Shaping a minibinder for a Bacillus carbonate dehydratase

The binder covers a largely nonpolar surface on a carbonate dehydratase from Bacillus. Most of this surface is built from loops rich in phenylalanine and proline, and nearby helices contribute a few charged and small hydrophobic side chains.

Target sequence: MIGDVRIKDNVYVAPNVSIRADEGTPFYISSNTNLQDGVILHGLLNKYVSDGDKEYSIYIGNEVSVTHGALIHGPCYIGNKVFVGFKSIVYNAIIGEGTFISYNAVVTNGVRVSTNRFVPPGANIDTQEKADALFRVPKDDEEFAREVQRVNQEFPASYNLLFGSHRCSCGMPYNH

Starting binder, 67 residues: MRFIITWADGTVEVRDMSAFQNMMFLEEIMEEYGDISFKPVATGPNSYDILDADGNIIARVRIEEPQ

In silico complex, binder last:
Amino acid sequence: MIGDVRIKDNVYVAPNVSIRADEGTPFYISSNTNLQDGVILHGLLNKYVSDGDKEYSIYIGNEVSVTHGALIHGPCYIGNKVFVGFKSIVYNAIIGEGTFISYNAVVTNGVRVSTNRFVPPGANIDTQEKADALFRVPKDDEEFAREVQRVNQEFPASYNLLFGSHRCSCGMPYNH
Amino acid sequence: MRFIITWADGTVEVRDMSAFQNMMFLEEIMEEYGDISFKPVATGPNSYDILDADGNIIARVRIEEPQ
Repeated sequence: MIGDVRIKDNVYVAPNVSIRADEGTPFYISSNTNLQDGVILHGLLNKYVSDGDKEYSIYIGNEVSVTHGALIHGPCYIGNKVFVGFKSIVYNAIIGEGTFISYNAVVTNGVRVSTNRFVPPGANIDTQEKADALFRVPKDDEEFAREVQRVNQEFPASYNLLFGSHRCSCGMPYNH
Repeated sequence: MRFIITWADGTVEVRDMSAFQNMMFLEEIMEEYGDISFKPVATGPNSYDILDADGNIIARVRIEEPQ
């Protein structure tokens, strides 16, 4: 961890996470947020987002999950309860509260994603028209919190997703 | 969320999945087919195809607009 990184309570930072506020600075990471293995946070010099009071290279809200291998590159604002899926890239974007970014997706190019949107696997959200067209994800605070809690607390390893009702295969949920 | 999956053999499957379950769905396919490297490729803001390493479509996925 390098530079001006402001971290609130109960933030989890997995091993092999790179948090570098050595070019774009400062970073803000709010409470109950988790950064999983292989996550990279890197800022862009002289580019900012605002929380309405202060400016940051990277702002990450409360109860955010930034999951395995994701890249957050400033300037970025990530709202509360956002999920950033495996190997996804958020670069130069504003992500509304409760949005779910799925596997291997890209959100970039100055776009603003509204609240509670679903960014599907493999999406390339690089225009505002694409961002505006995203469908809403149904949000249940209990369901979302349970998913975040499982990722945070029971894993490492894919087999911890298996609750003993399925054979260990990579921790996939048993309901299709 | 409701996902409409059209498999390469023409079979149509409807799955009600959470966003998280849908994310894990690709990893399930990769395991079932062994070492085949599958990837999602966007076909629209709310649709994607699942391709194998040779670029063949394994499945076409469309998200039903929520009510």

Structures and outcomes alike are computed, with binding judged by a model's rating of the interface rather than by measurement. Each step mutates the parent sequence, meaning the best design so far, and is compared with it.

1. F3L, S18E and E31Q are made together. The binder's Phe3, in the first strand, rests on target Phe118, its loop residue Ser18 grazes target Glu147, and its helical Glu31 has no lasting contact. The variant is predicted to bind worse, so the starting design remains the parent sequence. The binder shifts, Leu3 does not hold the Phe118 contact, and Glu18 lies near target Glu143 and Glu147. Lost aromatic packing and repulsion between like charges are both plausible causes.

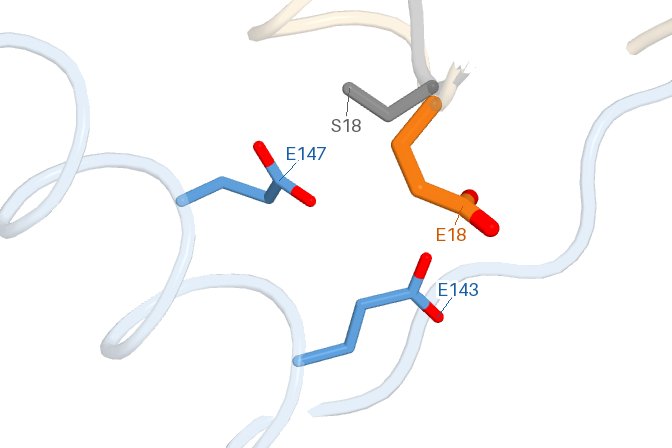
S18E beside target Glu143 and Glu147, with the old side chain gray, the new one orange and target residues blue. In every panel, a dashed line is a polar contact in that particular model; the discussion ignores those that don't recur across predictions.

2. This step combines R15F, E28L and Y48W. Binder Arg15, in the second strand, and Glu28, in the helix, have no regular target partners, while Tyr48, in the fourth strand, lies against target Pro120 and Pro121. The modelled interface deteriorates, and the mutations are dropped. In a shifted pose, Leu28 reaches target Leu161 and Leu162 and Trp48 adds target Phe118, but binder Ile63 leaves Pro120. These contacts do not clearly explain the result.

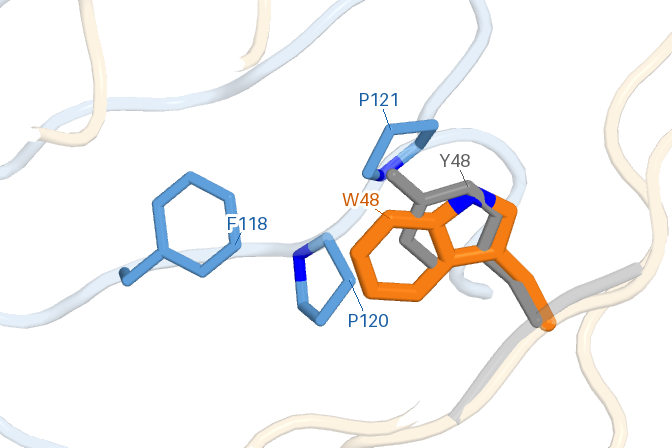
Y48W with target Phe118, Pro120 and Pro121, the old binder superimposed on the new pose.

3. A19P is paired with N46Y. Ala19, in the binder's helix, touches target Phe100 and Phe118. Asn46, in a binder loop, hydrogen bonds to the backbone of target Ala133 and Phe135 and leans on Leu134 and Phe135. The pair is predicted to bind better and enters the parent sequence. Pro19 keeps alanine's partners and adds target Val137 and Asp141. Tyr46 bonds to the backbone of target Phe118 and Phe135 and extends its packing to Phe118 and Pro120. The pose also shifts, and this step alone cannot assign the gain to either mutation.

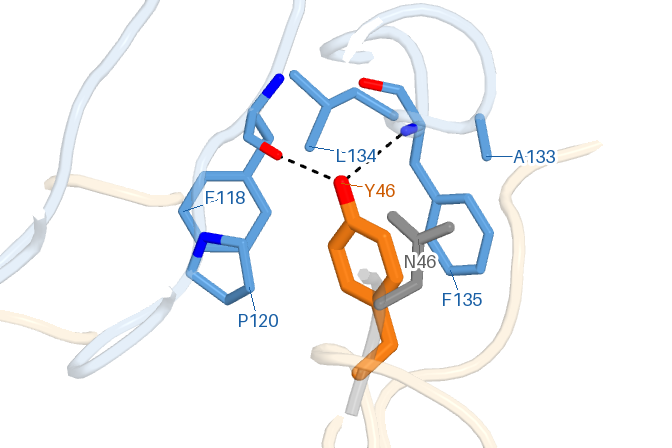
N46Y among target Phe118, Pro120, Ala133, Leu134 and Phe135.

4. M30W and Y48L alter the binder's helical Met30, which touches target Tyr103, and its Tyr48, which now touches target Pro121. The result is a far poorer predicted binder and is discarded. The model cannot place it reliably, so there are no new contacts to interpret. Tryptophan may crowd Tyr103, or leucine may be a poor substitute for an aromatic ring against proline.

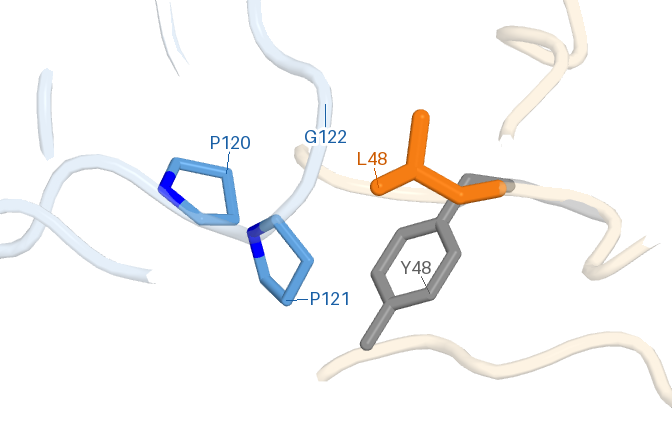
Y48L near target Pro120, Pro121 and Gly122, the variant superimposed on the earlier design's pose.

5. P40G replaces a binder loop proline that only brushes target Gly122. It is predicted to destabilize the complex, and Pro40 stays. Gly40 makes no persistent contact. Since there is little contact to lose, the likelier cost is flexibility: proline restricts the backbone, whereas glycine frees it.

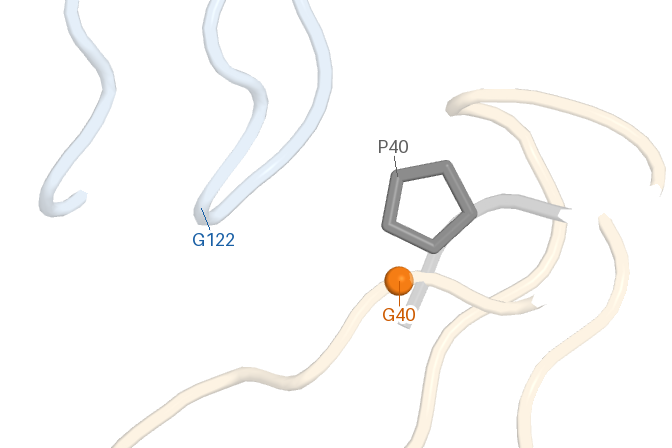
P40G next to target Gly122.

6. F38V, Y46N and S47A come together. Binder Phe38, in the third strand, covers target Tyr103, Pro121 and Gly122. Tyr46 bonds to the backbone of target Phe118 and Phe135, and neighbouring Ser47 has no settled contact. The modelled interface improves, and this becomes the parent sequence. Val38 meets the same partners with less bulk, Asn46 regains its bonds to target Ala133 and Phe135, and Ala47 just reaches target Pro120. As the binder resettles, its Pro45 moves onto target Lys130 and Ala133, and its Phe20 meets target Phe163. A better seated loop may contribute, though the three effects are not separated here.

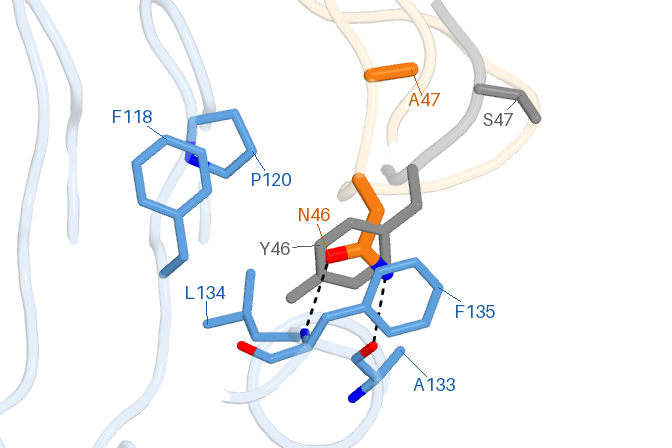
Y46N and S47A with target Phe118, Pro120, Ala133, Leu134 and Phe135.

7. E31M accompanies N46Y. Binder Glu31 now forms a salt bridge with target Arg167, and Asn46 bonds to the backbone of target Ala133 and Phe135. The variant is inferior by the score and is set aside. Met31 touches target Ser165, while Tyr46 again bonds to target Phe118 and Phe135, and binder Pro45 leaves target Lys130 and Ala133. Either the missing salt bridge or the displaced loop could be responsible.

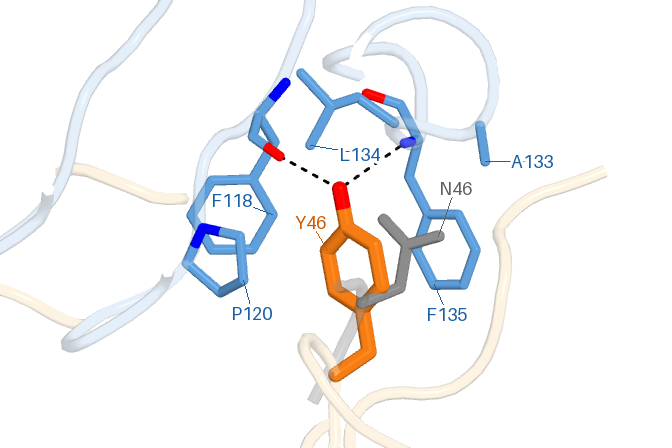
N46Y shown against target Phe118, Pro120 and Ala133 through Phe135.

8. N46Y is made alone, replacing the asparagine that bonds to target Ala133 and Phe135. It is predicted to bind worse, so Asn46 stays. Tyrosine reaches target Phe118 and Pro120, but the pose shifts, separating binder Pro45 from target Lys130, Val38 from target Gly122 and Phe20 from target Phe163. The larger ring seems to cost more elsewhere than it gains locally. This suggests that A19P supplies the benefit in step 3, although the surrounding sequence differs there.

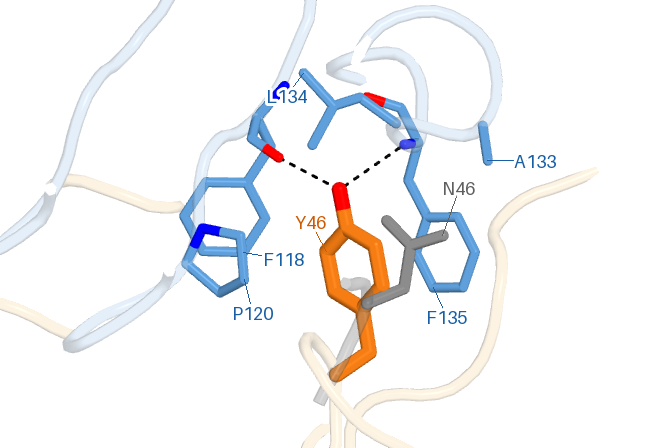
The single mutation N46Y near target Phe118, Pro120, Ala133, Leu134 and Phe135.

9. P45L joins N46Y in the same binder loop. Pro45 sits against target Lys130, Ala133 and Leu134, next to the backbone bonds made by Asn46. The double mutant is a poorer predicted binder and is not kept. Leu45 touches target Ile125 and Lys130, and Tyr46 again trades the Ala133 bond for one to target Phe118. The loop's departure from Ala133 may account for the loss.

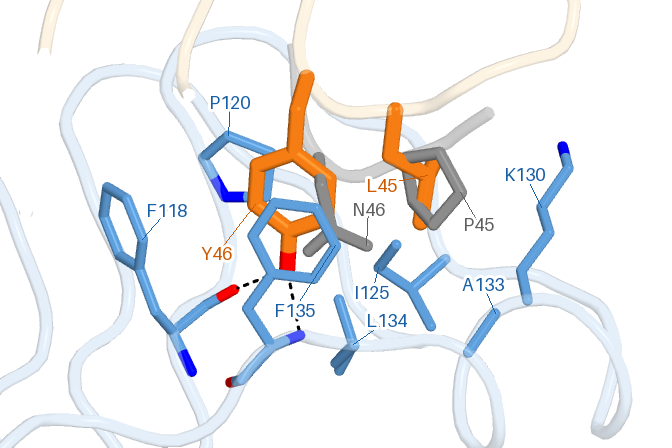
P45L and N46Y amid target residues including Phe118, Ile125, Lys130, Ala133 and Phe135.

10. P45L by itself changes the proline that rests on target Lys130, Ala133 and Leu134. The modelled interface deteriorates sharply, and the parent sequence stands. Leu45 retains those partners, yet binder Asn46 loses its packing against Leu134 and its bond to the backbone of target Phe135. Proline probably holds the loop in a shape that aims its neighbour at the target.

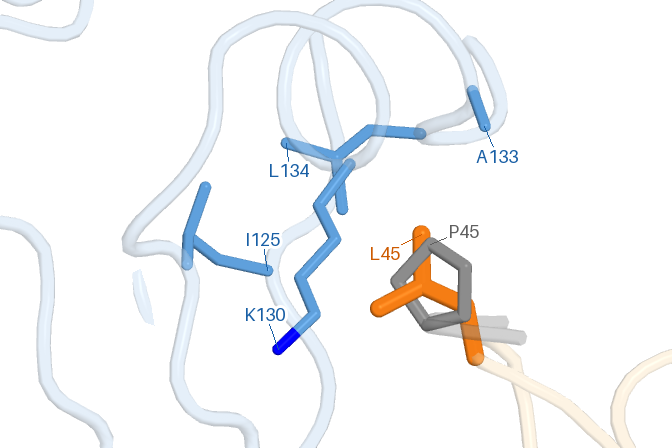
P45L with target Ile125, Lys130, Ala133 and Leu134.

11. E27F replaces a glutamate in the binder's helix that forms a salt bridge with target Arg167. The mutation is predicted to stabilize the complex and is carried forward. Phe27 lies against target Phe86 and Tyr103, and binder Met23 also gains Tyr103, although binder Met1, Ser18 and Pro19 lose target Asp141. Covering aromatic surface is probably worth more here than the charge pair, since salt bridges must compete with water.

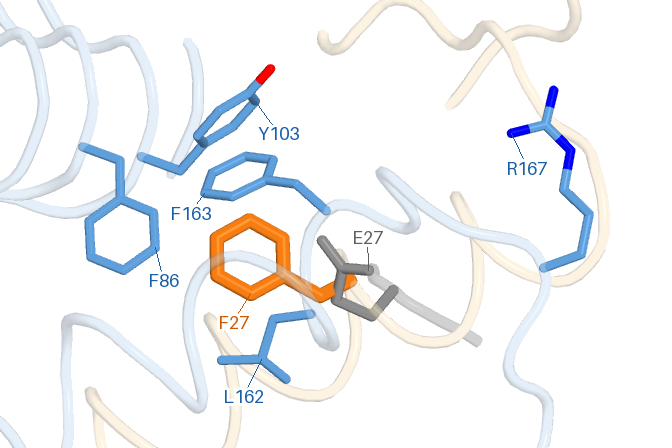
E27F among target Phe86, Tyr103, Leu162, Phe163 and Arg167.

12. N46D puts a carboxylate in place of the binder amide that bonds to the backbone of target Ala133 and Phe135. The variant is predicted to bind far worse and is dropped. Asp46 still touches Phe135, but both bonds vanish and the pose shifts. Aspartate is nearly the same size as asparagine, so chemistry is the likely cause: its charged side chain cannot donate a hydrogen bond to a backbone carbonyl.

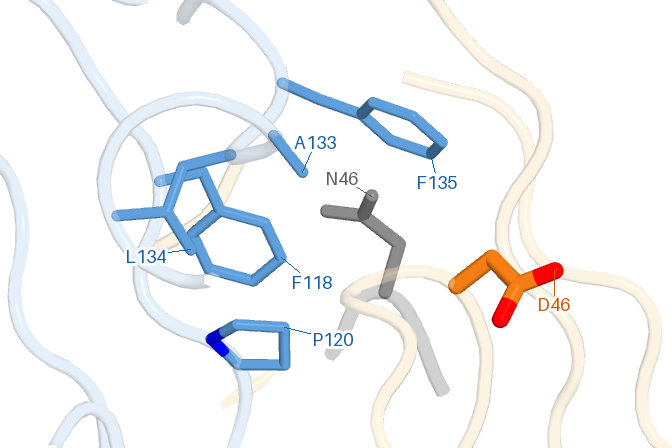
N46D beside target Phe118, Pro120, Ala133, Leu134 and Phe135.

13. N46Q lengthens that same hydrogen-bonding side chain, while E65K reverses the charge of a binder loop residue lying on target Phe135. This variant is far inferior by the score, and neither mutation is retained. Both new residues touch Phe135, but Gln46 makes neither backbone bond, and binder Pro45 slips off target Lys130 and Ala133. The extra methylene probably misplaces the amide, though Lys65 may share the blame.

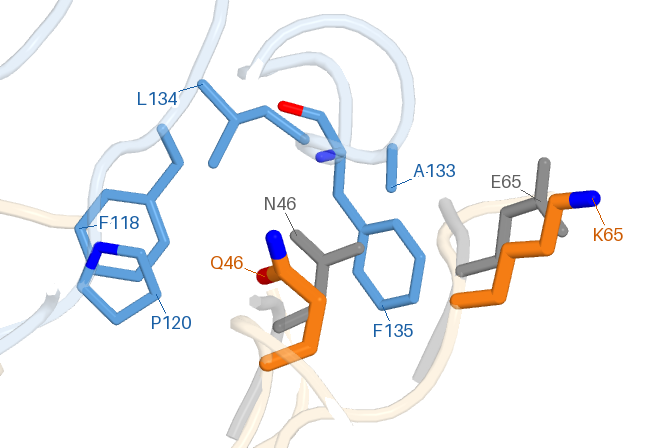
N46Q and E65K with target Phe118, Pro120 and Ala133 through Phe135.

14. E65M changes only the binder glutamate that rests on target Phe135. It gives a poorer predicted binder, so Glu65 remains. Met65 keeps Phe135 and adds target Pro138, while binder Pro66 loses Phe135. That exchange may be unfavorable, but the contacts offer no firm explanation.

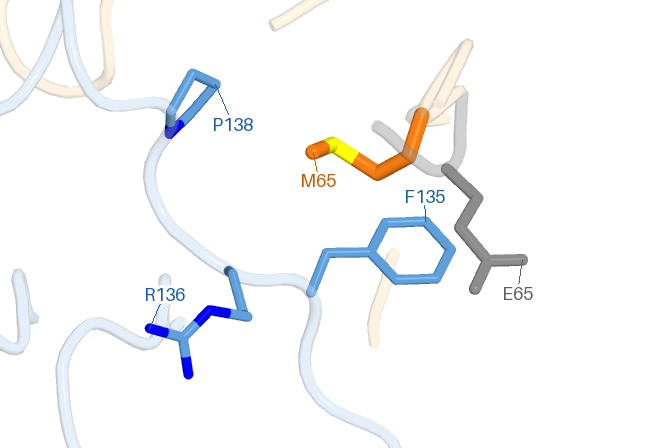
E65M near target Phe135, Arg136 and Pro138.

15. P45Y and N46W put aromatic rings in the binder loop, where Pro45 meets target Lys130, Ala133 and Leu134 and Asn46 bonds to the target backbone. Together they are predicted to destabilize the complex greatly, leaving the parent sequence unchanged. Tyr45 adds target Ile125 and a bond to the Lys130 backbone, while Trp46 touches target Ala133 and Phe135 without bonding to either. The new contacts apparently cannot replace the proline's stiffness and the asparagine's bonds.

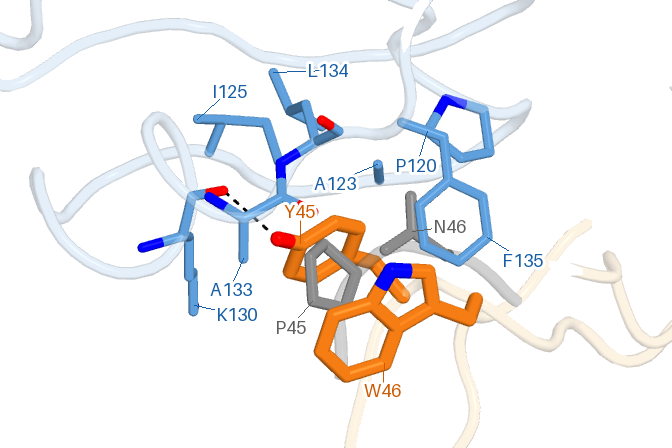
P45Y and N46W amid target residues including Ile125, Lys130, Ala133, Leu134 and Phe135.

16. M1E, Y48W and P66Q are combined. Binder Met1 touches target Phe118 and Pro138, Tyr48 touches target Pro121, and Pro66 touches target Phe135. The modelled interface deteriorates, and the set is discarded. Trp48 spreads onto target Phe118 and Pro120, but Glu1 meets only target Val137 and Gln66 has no lasting partner. Making two nonpolar contact residues polar is a plausible cost, although tryptophan's own effect is unresolved.

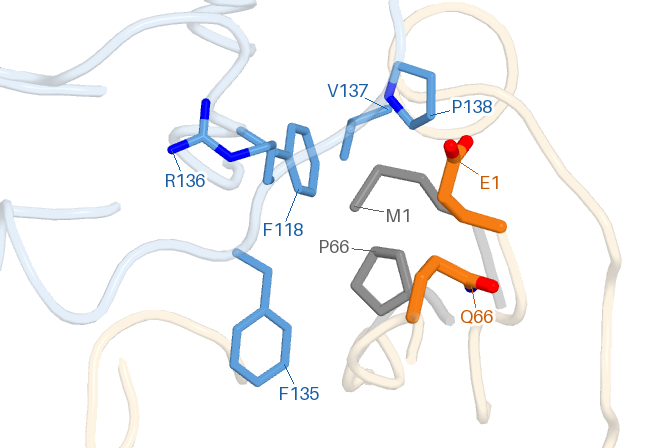
M1E and P66Q with target Phe118 and Phe135 through Pro138.

17. V38E places a charge where the binder's valine meets target Tyr103, Pro121 and Gly122. The variant is predicted to bind worse, and Val38 is kept. Glu38 only skims Tyr103, and binder Pro45 and Asn46 both lose target Leu134. A patch that accommodates phenylalanine or valine probably offers a carboxylate little in return for shedding water.

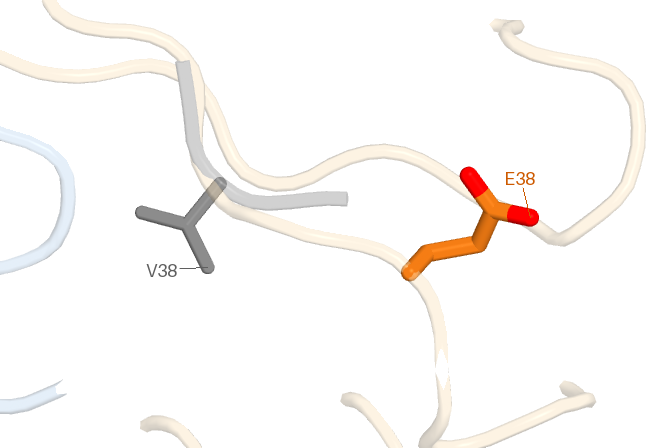
V38E with the old binder superimposed on the new pose and no target residue near enough to draw.

The best design is the parent sequence established in step 11, which differs from the start by A19P, E27F, F38V and S47A. It is predicted to bind far better than the starting design, and its interface is modelled with confidence.

Final binder: MRFIITWADGTVEVRDMSPFQNMMFLFEIMEEYGDISVKPVATGPNAYDILDADGNIIARVRIEEPQ

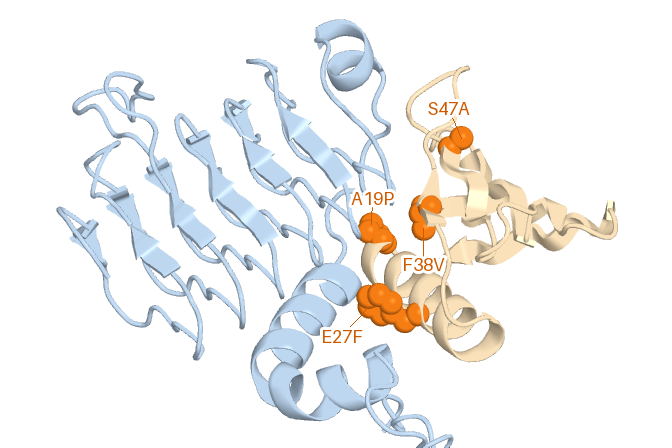
The whole final complex, with the target pale blue, the binder pale orange and side chains that differ from the start as orange spheres.

Against this target, the predictions favor broad nonpolar coverage with one precisely placed polar anchor. The binder's helix presents Pro19, Phe20, Met23, Leu26, Phe27 and Met30 to an aromatic surface formed by target Phe83, Phe86, Phe100, Tyr103 and Phe118. At binder position 27, phenylalanine is preferred even to a salt-bridging glutamate. Nonpolar Val38 and aromatic Tyr48 cover the area around target Pro121, while binder Met1, Phe3, Ile63, Glu65 and Pro66 between them cover target Phe118, Phe135 and Pro138.

The anchor is binder Asn46, whose short, neutral amide bonds to the backbone of target Ala133 and Phe135, probably positioned by binder Pro45. The predictions favor keeping that pair intact, along with binder Pro40. They disfavor an acidic or larger residue at position 46, an acid at position 38 and methionine at position 65. Less certainly, because the mutations come in groups, they disfavor an acid facing target Glu143 and Glu147, polar residues at binder positions 1 and 66, and loss of the aromatic rings at positions 3 and 48. Above all, they do not reward added bulk that pulls the anchoring loop off the target's backbone.